Designing a minibinder for an RloB domain

An exposed strand edge and a greasy helical surface ask different things of a binder. One offers backbone hydrogen bonds, the other nonpolar packing, and the charged residues around them must find partners or stay in water. This site on an RloB domain-containing protein from Eubacteriales poses all these problems to a 71-residue minibinder.

Target sequence: MAYQNIWVFFDKDDFKDFDEAIRLGKEKGYKIAWSNQSFEYWLYLHFNYADTALHRDDWCEKLNEIFKQYNLGNGTYHKNCEEIFNLVNQYDGVNTAIKNAKRRMDGFREGKDVPSEYDPGTTVYRLVKELIGYLEE

Starting binder: MSKRQKELLEFLYKELHKFSFEPKDVKTAEKTFKDKNKIVAVIIEKDKKGNVLITVQLGNEKPKKLFVPKQ

A model of the two together, with the target as the first chain:
Amino acid sequence: MAYQNIWVFFDKDDFKDFDEAIRLGKEKGYKIAWSNQSFEYWLYLHFNYADTALHRDDWCEKLNEIFKQYNLGNGTYHKNCEEIFNLVNQYDGVNTAIKNAKRRMDGFREGKDVPSEYDPGTTVYRLVKELIGYLEE
Amino acid sequence: MSKRQKELLEFLYKELHKFSFEPKDVKTAEKTFKDKNKIVAVIIEKDKKGNVLITVQLGNEKPKKLFVPKQ
């Protein structure tokens, strides 16, 4: 049997059991790709660094501003756009996002800081790095 | 970034981007991890030949799979 690794993915948003879900997932041996408040923060990091807590709607609005500035998606960020990877990676945005997310998460102290209170934050970059690594052979 | 890496990330972003907690679902979200219908599982399998299979399971929806063969 080949290697298998399991990630669970979810956003904080208004999820009150966010921290408990992360703890339980780790106890079951899963890796957790979480974003506080939402996946849109991870998308934003493809373009800019940010450490200011915002609601999901605010991250969407910042993405709209970026899409207008760079003429991406005809100037509008659309939720659930199937081509989203290509839009955010036009200028090697994935590597920028990994750098930015790591910069933000280097301040996160395991065992001391609480994911629901670390806003903004994301561990999605760890999932992305793992996938890239699987294909580098 | 290689073609294989781009294909895999295009698939991943497409599937994860579809999934989001809407703020109006707060009352039902408290059981998200304990309720498998509210989580996304990403299962990564690599065989000895270097082929990769990624499975994205959105709650109880039919799993979406992408097979990326080693070139």

All structures and binding effects here are computed, and none has been tested experimentally. Each mutant is made from the working design, the best so far, and its replacements are carried forward only if it comes out ahead.

1. What do A29L and F33L do in the binder's second helix? A29 has no steady partner, while F33 lies among target V8, F10, A21, L24, G25, K28 and Y30. Result: computed binding is about the same. L33 keeps only target L24 and Y30, and L29 reaches target A21, so a gain may offset a loss.

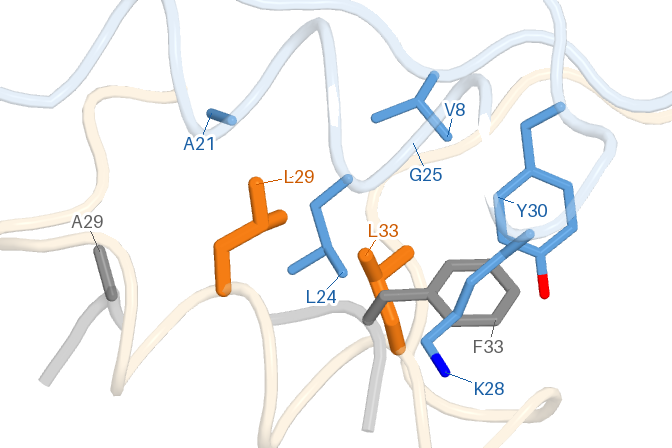
A29L and F33L near target A21, L24 and Y30, with old side chains gray, new ones orange and target residues blue. Only one of the repeated predictions is pictured each time, with dashes for its possible hydrogen bonds; the description keeps to bonds found in a majority of the models.

2. How do K6Y and E10V fare in the first helix? Both original residues rest against target F85. Result: the prediction hardly moves. Both new side chains still meet that ring, and Y6 hydrogen-bonds to target N86, but binder L9 loses target V94 and V128, perhaps cancelling any benefit.

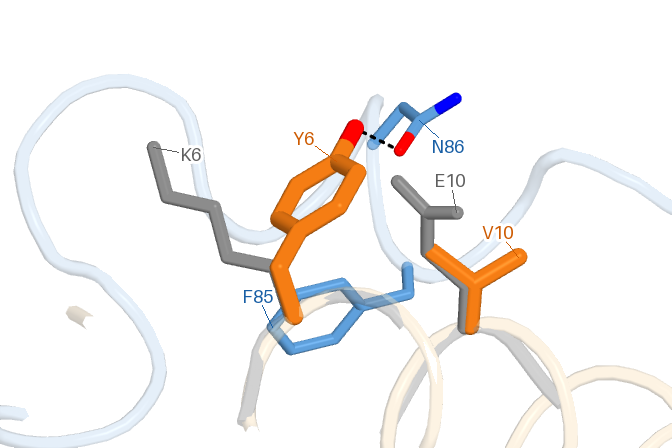
K6Y and E10V beside target F85 and N86.

3. What happens with V40A and A41I in the first strand? V40 packs against target F9 and pairs with its backbone, while A41 grazes target W7. Result: the mutant outperforms in silico and becomes the working design. A40 preserves both interactions, and I41 only brushes target I6 and W7. Farther away, binder S20 gains target F39 and a backbone hydrogen bond to target R56, suggesting that the pair lets the binder settle differently.

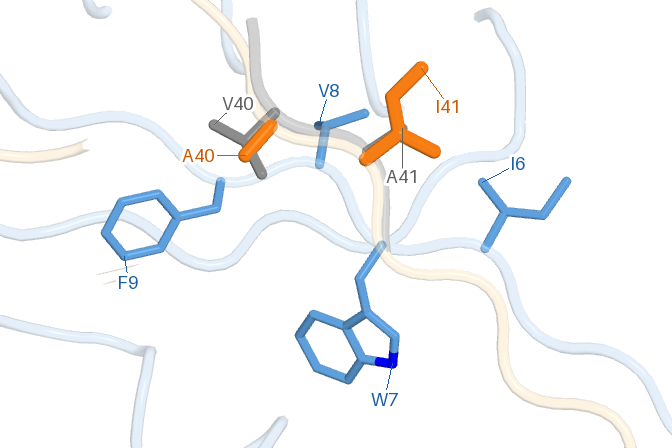
V40A and A41I along target I6, W7, V8 and F9.

4. Does K38W, in a binder loop, change anything? The lysine lies against target F15. Result: expected affinity holds steady. The tryptophan only skims target F10, so its large ring probably buries too little surface to matter.

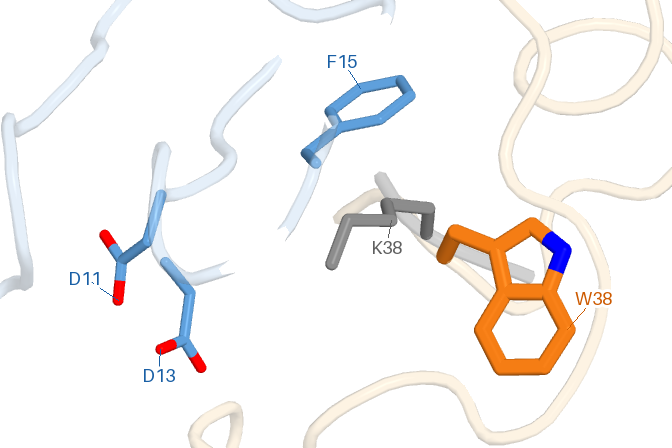
K38W near target D11, D13 and F15.

5. What follows from R4P and E10Q in the first helix? R4 touches target L135 and forms a salt bridge with E137, while binder E10 meets target F85 and N86. Result: the two designs are about level in silico. P4 gives up the salt bridge and most contact, and Q10 retains target F85. The lost interactions may be too exposed to count for much.

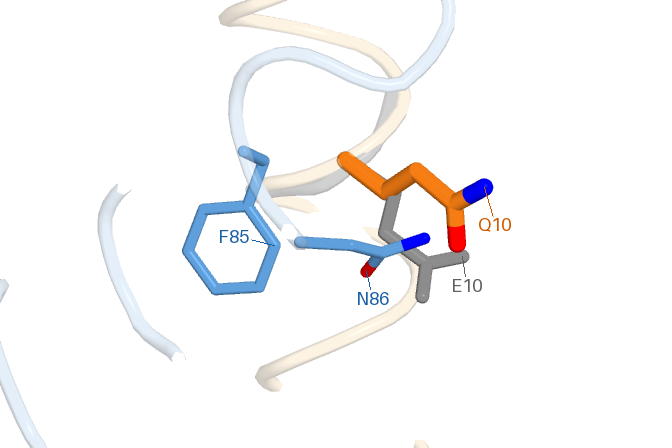
E10Q beside target F85 and N86.

6. How does the first helix respond to L16F? The leucine sits against target F9 and F39. Result: no clear change in affinity is predicted. Phenylalanine keeps both partners and adds target L127. There appears to be room for a ring, though leucine may already fill the space adequately.

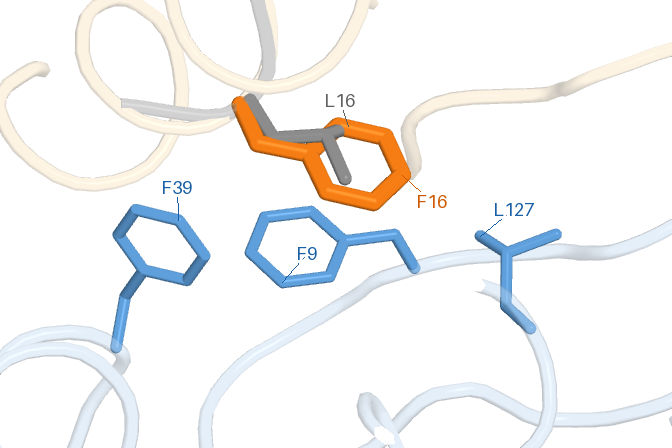
L16F among target F9, F39 and L127.

7. What does R4P do alone? The arginine contacts target L135 and pairs with target E137. Result: computed binding again stays put. Proline makes only glancing contact with target L135, so the salt bridge looks dispensable. Proline is often tolerated in a helix's first turn, which may explain why it costs so little.

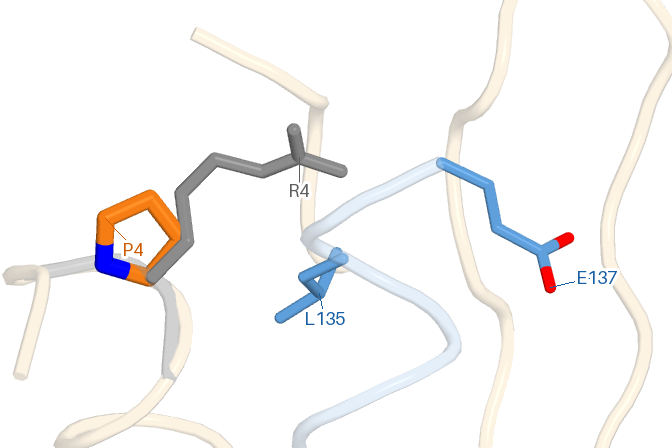
R4P near target L135 and E137.

8. What about I39A and A40S, where a loop enters the first strand? I39 covers target V8 and F10, and A40 meets target F9. Result: the pair is predicted to destabilize the complex. A39 has no lasting contact, and S40 keeps the backbone bond to target F9 without the packing. Binder S20 and A29 also lose backbone hydrogen bonds. Reduced nonpolar burial is a plausible cause, though neither replacement can be singled out.

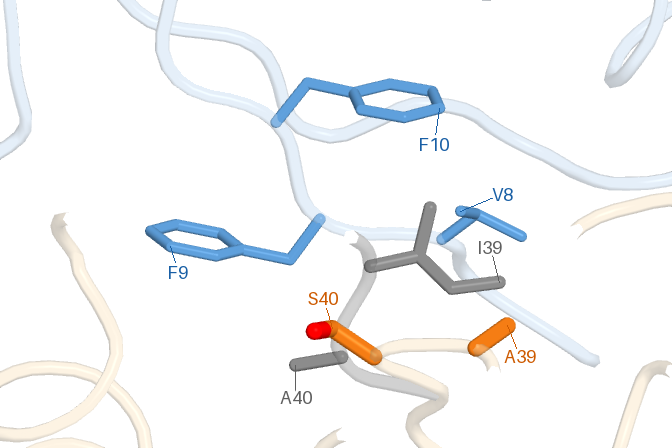
I39A and A40S beside target V8, F9 and F10.

9. How do E10K and F21N behave together in the first helix? E10 touches target F85 and N86, and F21 lies on target K79 and N80. Result: this mutant comes out behind in the prediction. K10 forms a salt bridge with target E83, and N21 hydrogen-bonds to target R56 and the K79 backbone. However, the binder shifts and its L9 loses target L131, one of several losses that may outweigh the new bonds.

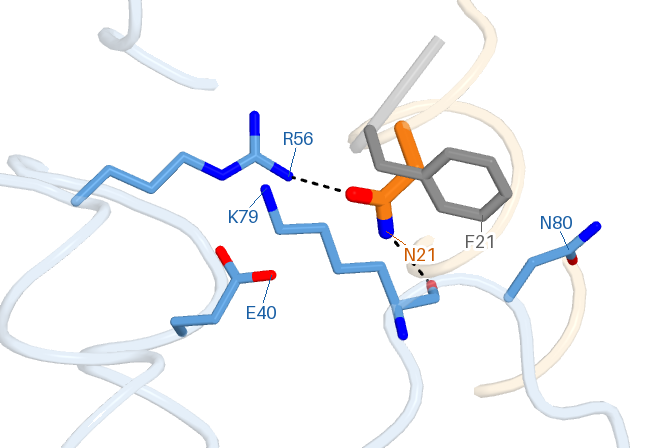
F21N among target E40, R56, K79 and N80.

10. What does E10K do by itself? The glutamate rests on target F85 and N86. Result: computed binding goes up, and K10 joins the working design. Lysine keeps target F85 and pairs with E83, a bridge that may help but need not be the whole explanation. The comparison points to F21N as the previous mutant's liability.

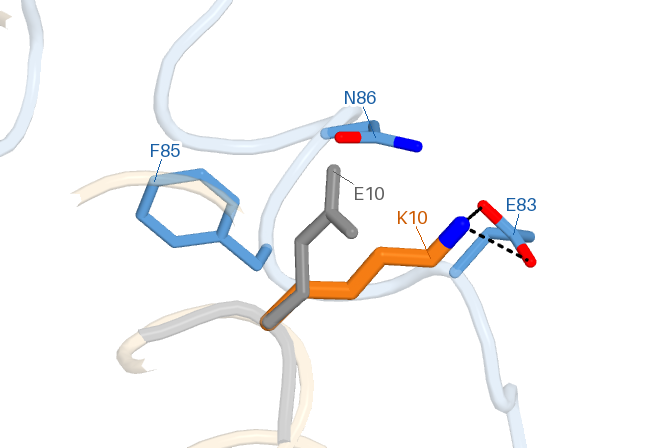
E10K beside target E83, F85 and N86.

11. What is the effect of L9Y and S20N in the first helix? L9 nestles among target F85, V94, V128, L131 and I132. S20 touches target F9 and F39 and hydrogen-bonds to D11 and R56. Result: the combination is expected to reduce affinity. Y9 bonds to the backbone of target V128 but loses V94 and I132, while N20 holds none of serine's contacts. Either larger side chain could be a poor fit.

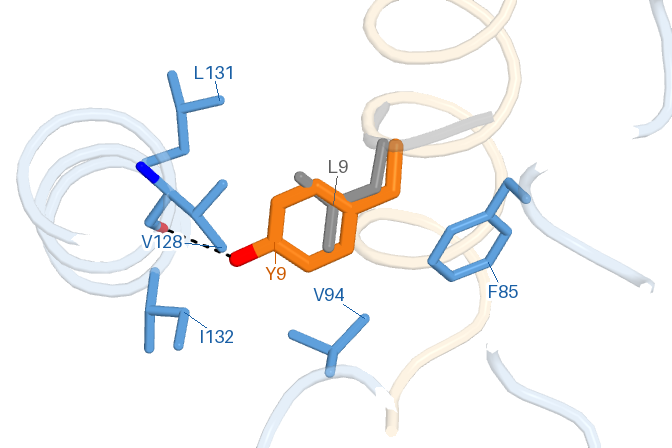
L9Y among target F85, V94, V128, L131 and I132.

12. How does F21N fare alongside T32M? F21 leans on target K79, while T32, in the second helix, scarcely reaches target F15. Result: the mutant comes out ahead in the prediction, and both replacements are kept. N21 hydrogen-bonds to target R56, and M32 spreads across target F10, F15 and A21. Only T32M separates this sequence from mutant 9, so methionine earns the credit, probably by burying nonpolar surface that threonine cannot reach.

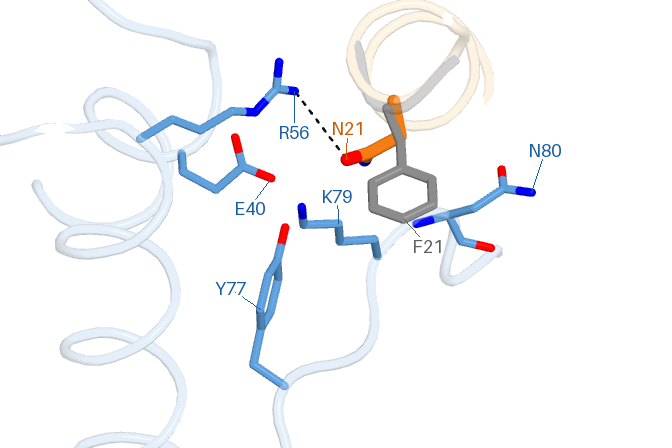
F21N near target R56, Y77, K79 and N80.

13. What does L16V do? Binder L16 packs against the rings of target F9 and F39. Result: computed binding goes down sharply. Valine still touches both, while binder H17 loses target C81 and binder I43 loses target I6. These changes hardly explain so large a drop. Since phenylalanine is tolerated, valine may be too short to pack well, or its branching near the backbone may suit the helix poorly.

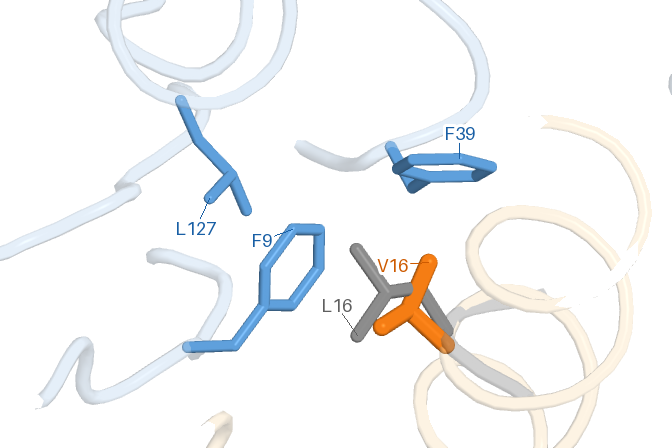
L16V beside target F9, F39 and L127.

14. Do R4D and K27N alter the picture? R4 lies on target L135, and K27, in a loop, grazes target F15 and D17. Result: predicted affinity is essentially unchanged. Both new residues make only faint contact with those same partners, consistent with positions on the rim of the interface.

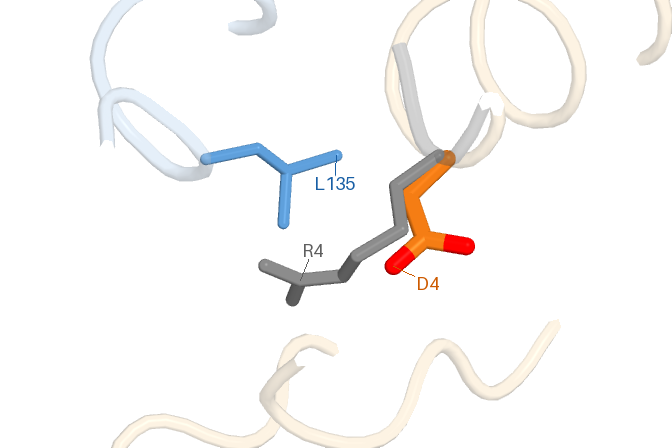
R4D beside target L135.

15. What comes of T28N and F33Y? Loop residue T28 brushes target F15 and D17, while F33 sits among target V8, A21, L24, G25, K28 and Y30. Result: the mutant roughly ties in silico. N28 stays peripheral, and Y33 keeps the ring's contacts while hydrogen-bonding to the backbone of target A21 and G25. Those bonds may merely repay the cost of taking the hydroxyl out of water.

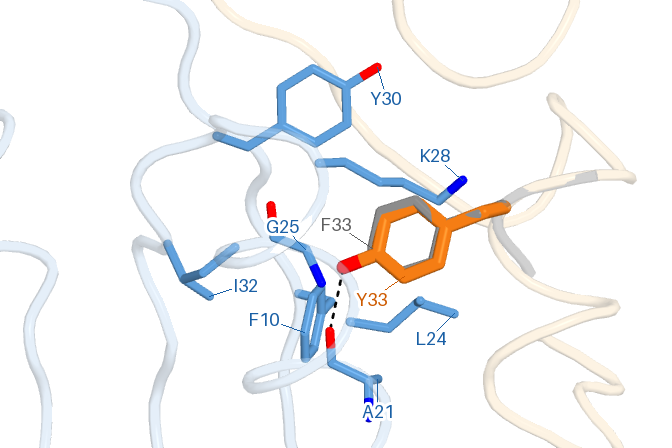
F33Y among target A21, L24, G25, K28 and Y30.

16. Where do K10D and V42I lead? In the current model K10 rests on target F85, and strand residue V42 pairs with the backbone of target W7. Result: computed binding shows little change. Both contacts persist and I42 adds packing against target W7, while binder K14 loses its salt bridge to target E82. Either the effects offset each other, or charge at position 10 matters less than mutant 10 suggests.

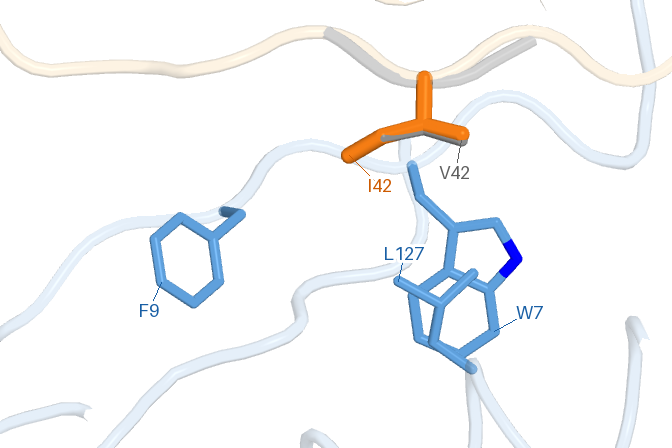
V42I near target W7, F9 and L127.

17. How do R4S and K27F compare with the working design? R4 contacts target L135, while K27 lightly touches target F15 and D17. Result: neither design has a clear edge in the prediction. S4 and F27 only skim those partners, suggesting that the new ring finds nowhere to bury itself.

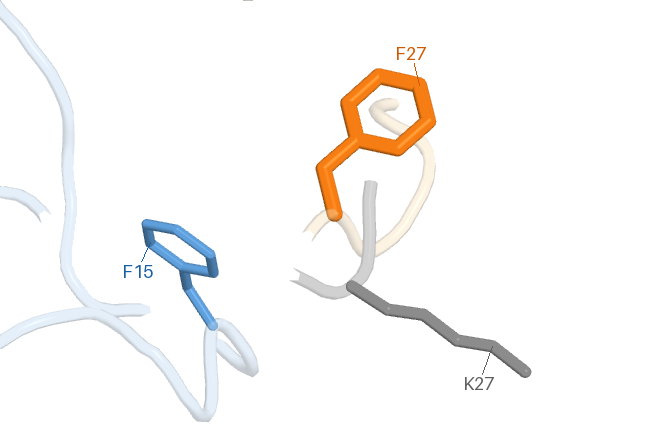
K27F near target F15.

18. What happens with L8G and K27T? L8, in the first helix, packs against target L131 and L135, and K27 grazes target F15 and D17. Result: the pair is expected to enhance affinity and enters the working design. Neither new residue makes much contact. Binder R4 gains a hydrogen bond to the backbone of target E136 and binder V42 reaches target L127, but other contacts vanish, including binder I44's backbone bond to target N5. The contacts do not readily explain the gain, and neither replacement is tested alone.

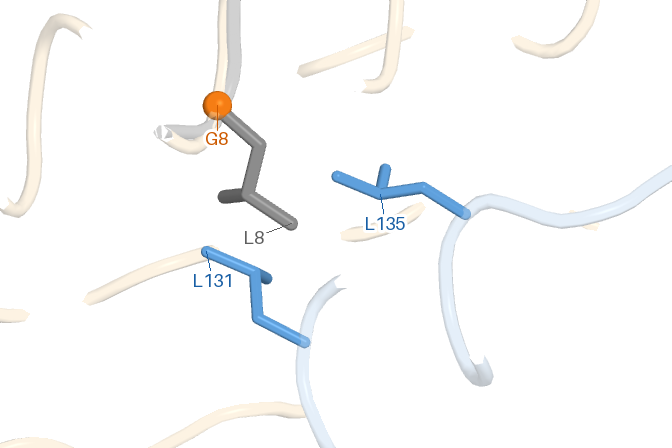
L8G beside target L131 and L135.

19. Does F19V matter, late in the first helix? The phenylalanine lies against target F9. Result: the complex is predicted to be about as stable as before. Valine keeps that contact, so a ring seems unnecessary here. Binder K38 also comes close to the like-charged target R56, with no evident net penalty.

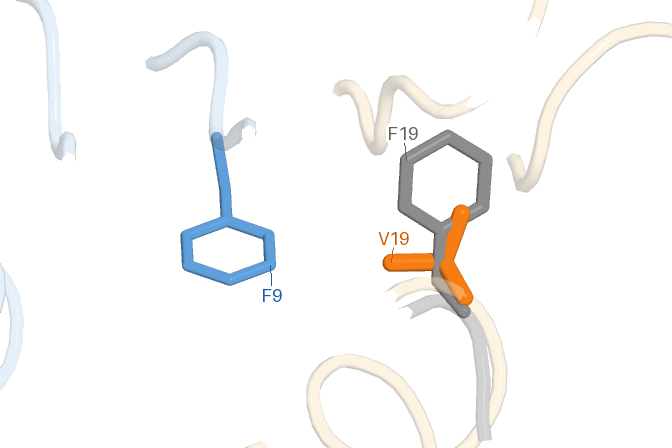
F19V beside target F9.

The best design overall is mutant 18, which far outperforms the start in silico and has a confidently modelled interface. It carries L8G, E10K, F21N, K27T, T32M, V40A and A41I.

Final binder: MSKRQKEGLKFLYKELHKFSNEPKDVTTAEKMFKDKNKIAIVIIEKDKKGNVLITVQLGNEKPKKLFVPKQ

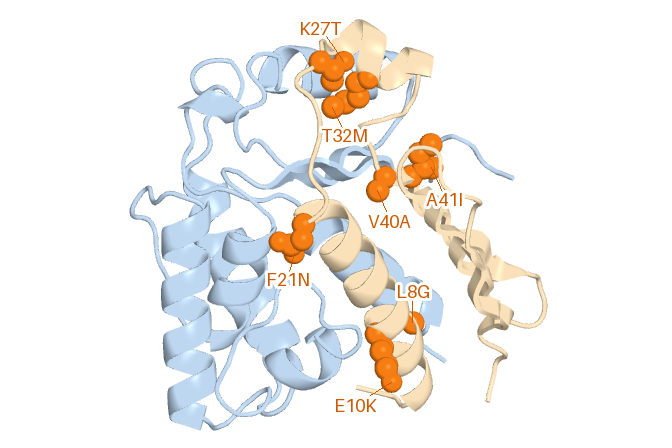
The final complex, with the target pale blue, the binder pale orange and side chains that differ from the start as orange spheres.

For this target, the predictions favor nonpolar helix packing next to a paired strand. In the binder's first helix, L9 and L12 cover the patch around target L131, while Y13 hydrogen-bonds to target W42 and H46, and H17 to target Y77, although L12, Y13 and H17 are never varied. Position 16 does best with leucine or phenylalanine against target F9 and F39. Serine at 20 fits beside target D11 and R56, and lysine is favored over glutamate at 10.

In the second helix, the models favor methionine at 32, reaching target F10 and F15, and accept either phenylalanine or tyrosine at 33. Binder I39 supplies nonpolar contact, and A40 and V42 pair with the backbone of target F9 and W7. Binder positions 4 and 27 tolerate varied chemistry.

The predictions argue most strongly against valine at 16, and also against I39A with A40S, L9Y with S20N, and asparagine at 21 without methionine at 32. Extra rings or hydrogen bonds do not reliably raise computed binding, so the favored course is to preserve the existing packing and extend it where a side chain can reach uncovered nonpolar surface.